# Side-chain changes in a nanobody designed against Hsp90

The target was the molecular chaperone Hsp90 from Massilimicrobiota, possibly a single domain of it.

Target sequence: MNAKQLDEVVHKTQELIKTPTCCQELKEMAEKWLKSIGSENEALMTQQYMTELKEDIMPIDNLIAFASSKDGQIYFGESKAKEIVRHSQEIQAQGAQYCDCPACAIVEDILKTLEG

Starting nanobody, numbered sequentially rather than by an antibody scheme: EVQLVESGGGVVQPGRSLRLSCAASGFTLSDGNMHWVRQAPGKGLEWIGNINTRGTTYYNPSLKSLVTISRDDSTNTLYLQMNSLRAEDTAIYYCARSKGSKSFGGPPIGPFDSWGKGTLVTVSS

A model of the two together, with the target as the first chain:
């Protein structure tokens, strides 16, 4: 990862930490990664950060499947689950690969930069 | 064998508080993503909230000010504290475990793989 890519990921990571839809586990990993930059642990922490990012981003197909399931209806409520499915199918038709919540949008950008 | 057993239900007057317990056996409670879910008479299941393996809690926004979820690792017991109870809080209350994904910036979500039998709370004037 070159210096320009690193700078971009640092700024996006700082934005991610402030995002209300970012889960606590991802915030903690992101903070640890930021502290590792410039240290001998940077490469290891970058791999751990990428793993966490991939575990946390929601593919649009998975969101539709979960929101359509009984467990998704319990979690979101029946009315909201139907809205999520409708919205997700709409953005999928427009080319979205992931949930479009603010946290997922930032995570997608970070992963694209880290993976080239 | 994984078992979840709720207790502490009963008849309570509106405005009062009640604490429910969920005793877990067959697994260490802090290794699971633990949830409270309720079902009012004639209604569907309603998610109340979650405590994850790190001890972070998430709540249904409509209930956030009324409930507190906690656990006691020494007794392997999950708790639901409910305050200012109303008639609409009458329901069967279940504890449940999930091993779902931790995405969405909220609690880990996914299939509930274990459920308790439930405990009835009746809020009656």
């Amino acid at each position: 990862m070159n210096a320009k890519q690193l700078d971009e990921v640092v700024h996006k990571t700082q934005e991610l930490i402030k995002t209300p839809t970012c889960c606590q586990e991802l915030k903690e990993m992101a903070e640890k990664w930021l502290k590792s930059i410039g240290s001998e642990n940077e490469a290891l922490m970058t791999q751990q950060y990428m793993t966490e990012l991939k575990e946390d981003i929601m593919p649009i197909d998975n969101l539709i499947a979960f929101a359509s399931s009984k467990d998704g209806q319990i979690y979101f409520g029946e009315s909201k689950a139907k809205e999520i499915v409708r919205h997700s199918q709409e953005i999928q038709a427009q080319g979205a690969q992931y949930c479009d919540c603010p946290a997922c949008a930032i995570v997608e950008d970070i992963l694209k930069t880290l993976e080239g | 064998e994984v078992q979840l057993v709720e207790s502490g239900g009963g008849v309570v007057q509106p405005g009062r508080s009640l604490r429910l317990s969920c005793a877990a056996s067959g697994f260490t409670l802090s290794d699971g993503n633990m949830h409270w879910v309720r079902q009012a008479p004639g209604k569907g299941l309603e998610w109340i909230g979650n405590i994850n393996t790190r001890g972070t809690t998430y709540y249904n926004p409509s209930l956030k000010s009324l409930v507190t979820i906690s656990r006691d690792d020494s007794t392997n017991t999950l708790y639901l504290q409910m305050n200012s109870l109303r008639a609409e809080d009458t329901a069967i209350y279940y504890c449940a475990r999930s091993k779902g994904s931790k995405s969405f910036g909220g609690p880990p979500i996914g299939p509930f793989d274990s459920w308790g039998k439930g405990t009835l709370v009746t809020v009656s004037s």

All structures and binding outcomes described here were computed by a model, and none was measured.

## CDR3 and its surroundings

The first design combined S103M and F104Y in the binder's CDR3 loop, and it came out ahead in the prediction. Serine had only grazed target D56 and M58. Methionine lay against target C23, L26, D56, A103 and C104 and shared a backbone hydrogen bond with D56, suggesting that its longer side chain filled a largely nonpolar pocket. Y104 kept phenylalanine's contacts with target L63 and C99, while exchanging M58 for F76 and I84. Both changes were carried forward in the incumbent, the best design so far.

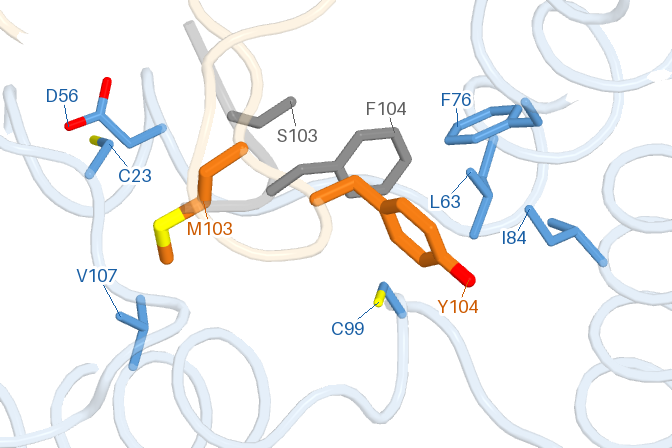
S103M and F104Y near target C23, D56, L63 and F76, with old side chains in gray, new ones in orange and target residues in blue. These views use one predicted model apiece and draw its polar contacts as dashes; the text counts only contacts that most of the models share.

With M103P, predicted binding was far weaker. No reliable pose emerged, so the explanation is an inference: proline lacks both methionine's reach toward target L26 and C104 and the amide hydrogen with which a backbone donates a hydrogen bond.

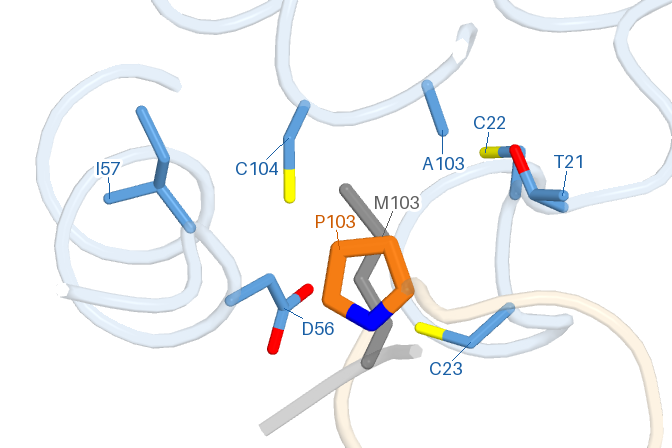
M103P beside target C23, D56, A103 and C104.

The pair G106Y and G110R ranked far lower than the incumbent and could not be placed with confidence. G106 had formed a backbone hydrogen bond with target T21, and G110 had brushed target F66. Glycine permits tight turns and close approaches, which a bulky replacement at either position may have prevented.

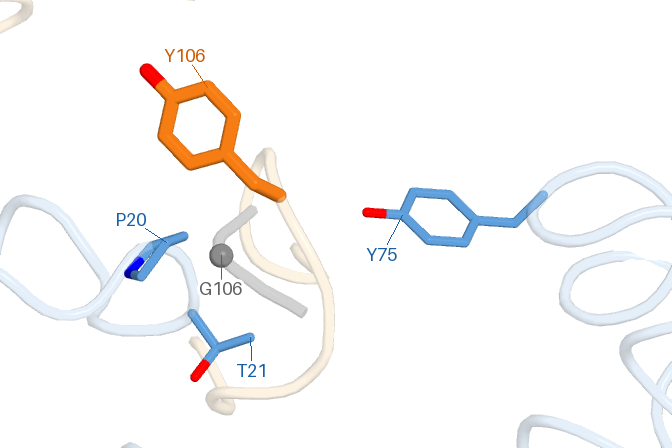
G106Y with target P20, T21 and Y75.

Together, K102I and F112E were predicted to be severely damaging, and the binding geometry became uncertain. K102 had hydrogen-bonded to the backbone of target E55, which an isoleucine side chain cannot do. F112 had rested on target D71 and I74, where glutamate would put a negative charge beside an acid and a hydrocarbon. Either change could have been responsible.

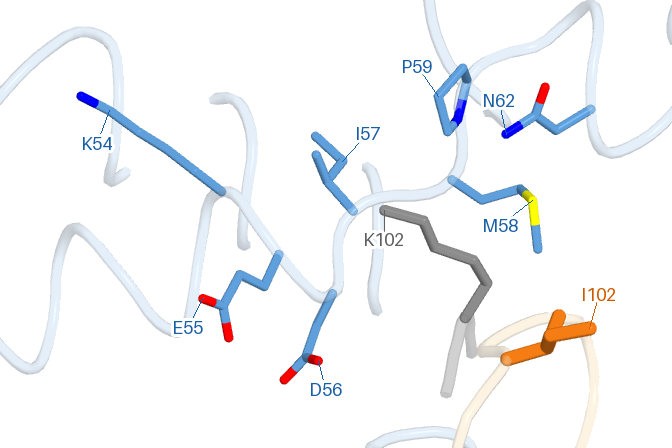
K102I alongside target E55, M58, P59 and N62.

A design carrying T56I in CDR2 and I109T in CDR3 came out behind. I56 gained packing against target Q24 and E25, where threonine had only skimmed Q24. However, T109 kept only target F66, giving up M58 and Y75. The smaller, more polar residue probably suited that hydrophobic patch less well, although the pose also shifted and binder K102 changed partners.

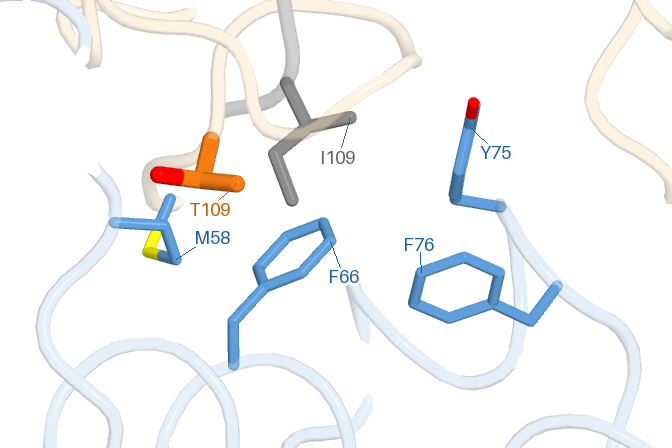
I109T among target M58, F66, Y75 and F76.

## The target surface around E25 and E55–N62

Predicted binding became much stronger with N33Y and K102H. In CDR1, N33 had made no consistent contact, whereas tyrosine reached target E25 with a hydrogen bond. H102 retained lysine's bond to the target E55 backbone and its packing against M58 and P59, and added hydrogen bonds and packing with I57 and N62. A compact ring that can donate and accept hydrogen bonds plausibly suited this stretch, though the two changes were not separated. Both entered the incumbent.

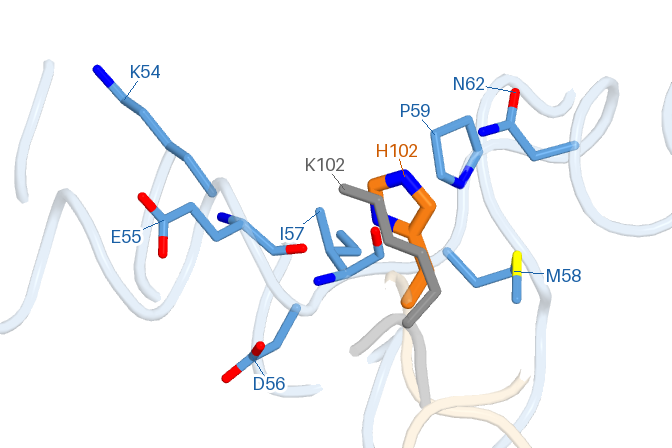
K102H with target E55, I57, M58, P59 and N62.

Reverting H102K while introducing M103Y left the next design far behind, without a dependable pose. Removing histidine presumably cost the bonds to target I57 and N62, and a rigid tyrosine may have fitted poorly where methionine had met target L26 and C104.

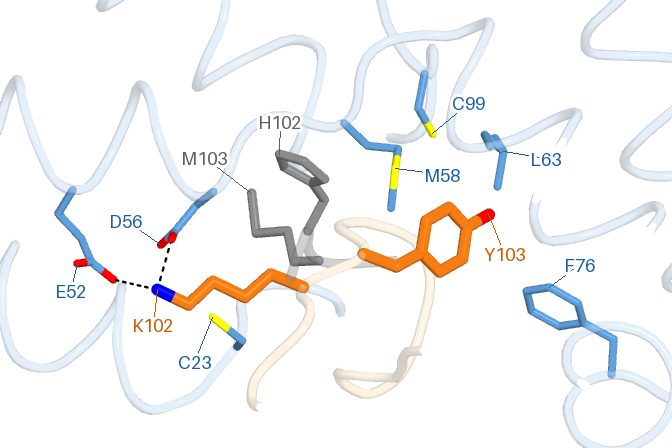
H102K and M103Y near target C23, E52, D56 and M58.

The single CDR3 change P108K was predicted to be advantageous. Lysine preserved proline's packing against target C23 and E25 and added a salt bridge to target D56. A positive charge in this acidic region was the likely benefit, and K108 joined the incumbent.

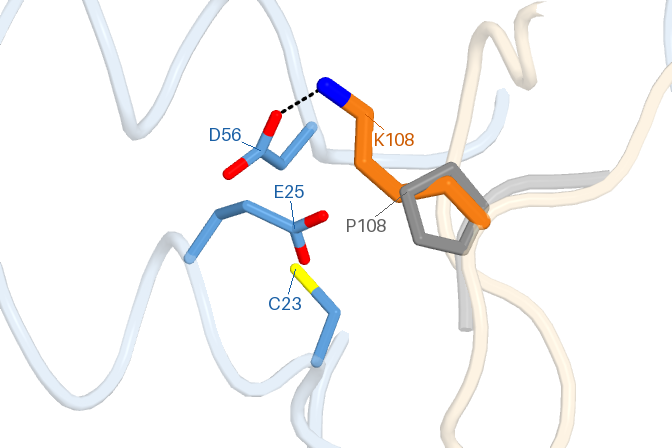
P108K beside target C23, E25 and D56.

N52L with H102I ranked far lower. Position 52 in CDR2 remained marginal, trading a glancing contact with target Q24 for one with E25. I102 touched only target M58, losing histidine's hydrogen bonds to E55, I57 and N62, and binder G106 lost a backbone bond to target C23. These contacts pointed to position 102 as the likelier cause, suggesting that nonpolar bulk could not replace its polar ring.

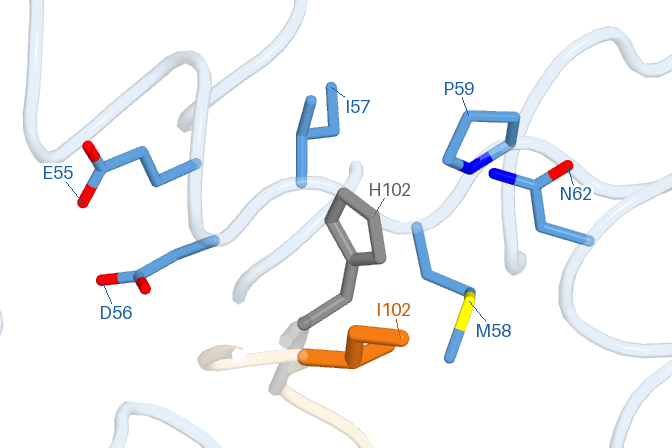
H102I next to target E55, I57, M58 and N62.

## The C23 pocket and the F66–F76 patch

When M103L was paired with G106M, predicted binding was much weaker and the model found no convincing pose. The backbone of G106 had bonded to target T21 and C23, a close approach that may have left no room for a side chain. Leucine could also have disturbed the pocket occupied by binder M103.

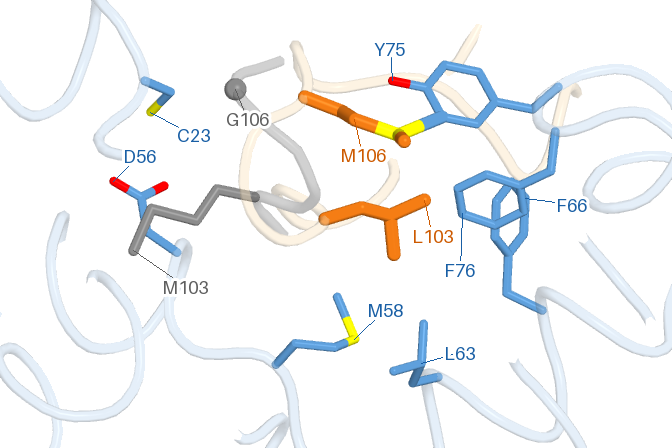
M103L and G106M with target C23, D56, F66 and Y75.

Combining M103L with I109L also put the design far behind in the prediction. L109 met the same target residues as isoleucine had: M58, F66, Y75 and F76. L103 kept target C23, D56 and C104 but lost C22, L26 and A103. The shorter, branched leucine apparently filled the pocket less completely, although a subtler penalty at position 109 could not be excluded.

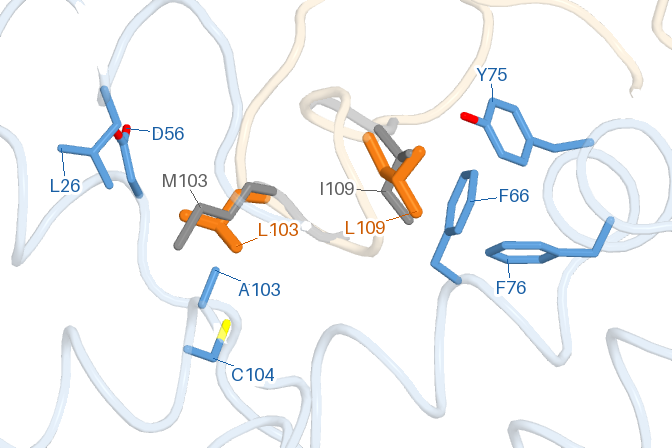
M103L and I109L among target L26, D56, F66, Y75 and C104.

On its own, the reversion M103S was predicted to be highly damaging. Serine retained the backbone bond with target D56 and even added a side-chain hydrogen bond to that backbone, but its packing shrank to target C23 alone. This design isolated position 103 and suggested that methionine's value lay in filling the pocket, for which an extra polar contact did not compensate.

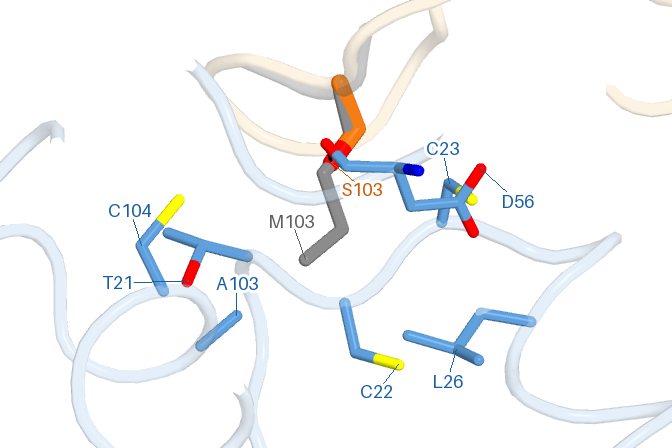
M103S near target C22, C23, L26, D56 and C104.

The design with G110F and F112H ranked far below the incumbent, and its placement was unreliable. Phenylalanine at 110 may have crowded the loop near target F66, while histidine offered a smaller, more polar ring where F112 had covered target D71 and I74. Their effects could not be told apart.

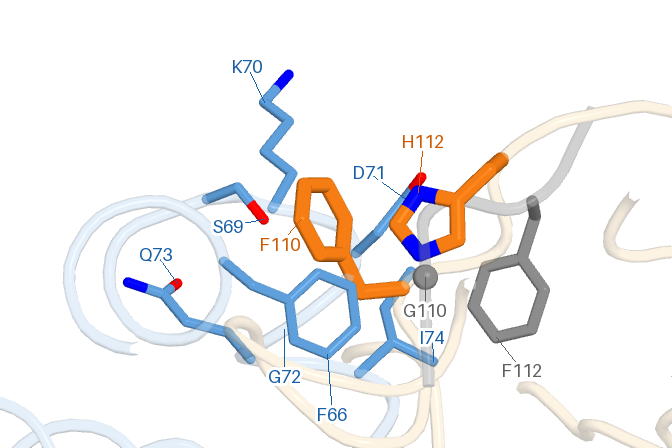
G110F and F112H laid onto the incumbent's pose, with target F66, D71 and I74.

Much weaker predicted binding followed from T53E with M103Y. In CDR2, T53 had hydrogen-bonded to target E25, and glutamate instead brought two negative charges together. Y103 formed hydrogen bonds with target E52 and D56 but lost C22, L26, A103 and C104, as though the ring had turned out of the pocket. Repulsion and lost packing may both have contributed.

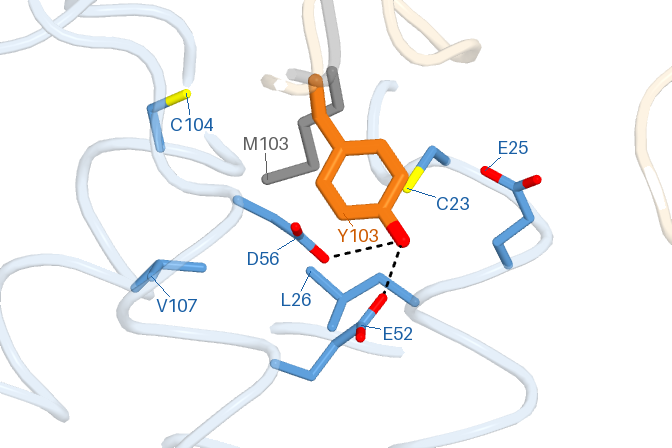
M103Y with target C23, E25, L26, E52 and D56.

Y104L together with K108Y came out far behind and yielded no trustworthy pose. Leucine removed the aromatic ring that had lain against target L63, F76, I84 and C99, while tyrosine at 108 could not reproduce the salt bridge to target D56. Either loss might account for the result.

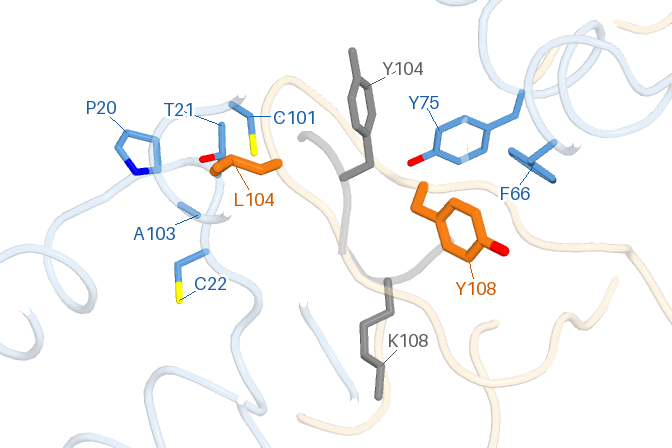
Y104L and K108Y superimposed on the incumbent's pose, with target T21, C22, F66 and Y75.

## The interface as a whole

The best design overall was the incumbent established by P108K, carrying N33Y, K102H, S103M, F104Y and P108K. It ranked far higher than the starting nanobody, and its interface was predicted with confidence.

Final sequence: EVQLVESGGGVVQPGRSLRLSCAASGFTLSDGYMHWVRQAPGKGLEWIGNINTRGTTYYNPSLKSLVTISRDDSTNTLYLQMNSLRAEDTAIYYCARSKGSHMYGGPKIGPFDSWGKGTLVTVSS

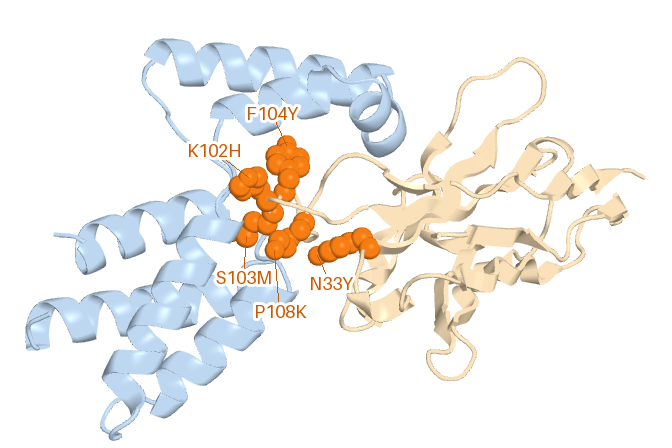
The final complex, with the target in pale blue, the binder in pale orange and side chains that differ from the start as orange spheres.

The predictions favored an interface carried mainly by CDR3. The clearest preference was for a long, flexible, nonpolar methionine at binder position 103, reaching target C23, L26, A103 and C104. Around it they favored a hydrogen-bonding histidine at 102, an aromatic tyrosine at 104 and a positive lysine at 108 facing target D56. Binder I109 and F112 supplied hydrophobic cover for the target's F66–F76 patch. Framework residues V37, L45, W47 and W115 also met target I74, but were never varied. In the other loops, binder Y33 and T53 offered hydrogen bonds to target E25, and binder R54 paired with target E28.

The predictions disfavored short, branched or rigid residues at 103, bulky replacements for G106 and G110, isoleucine at 102, more polar residues at 109 and 112, and acidic side chains beside target E25 or D71. Apart from serine and proline at 103, these cautions rested on paired changes and are correspondingly less certain.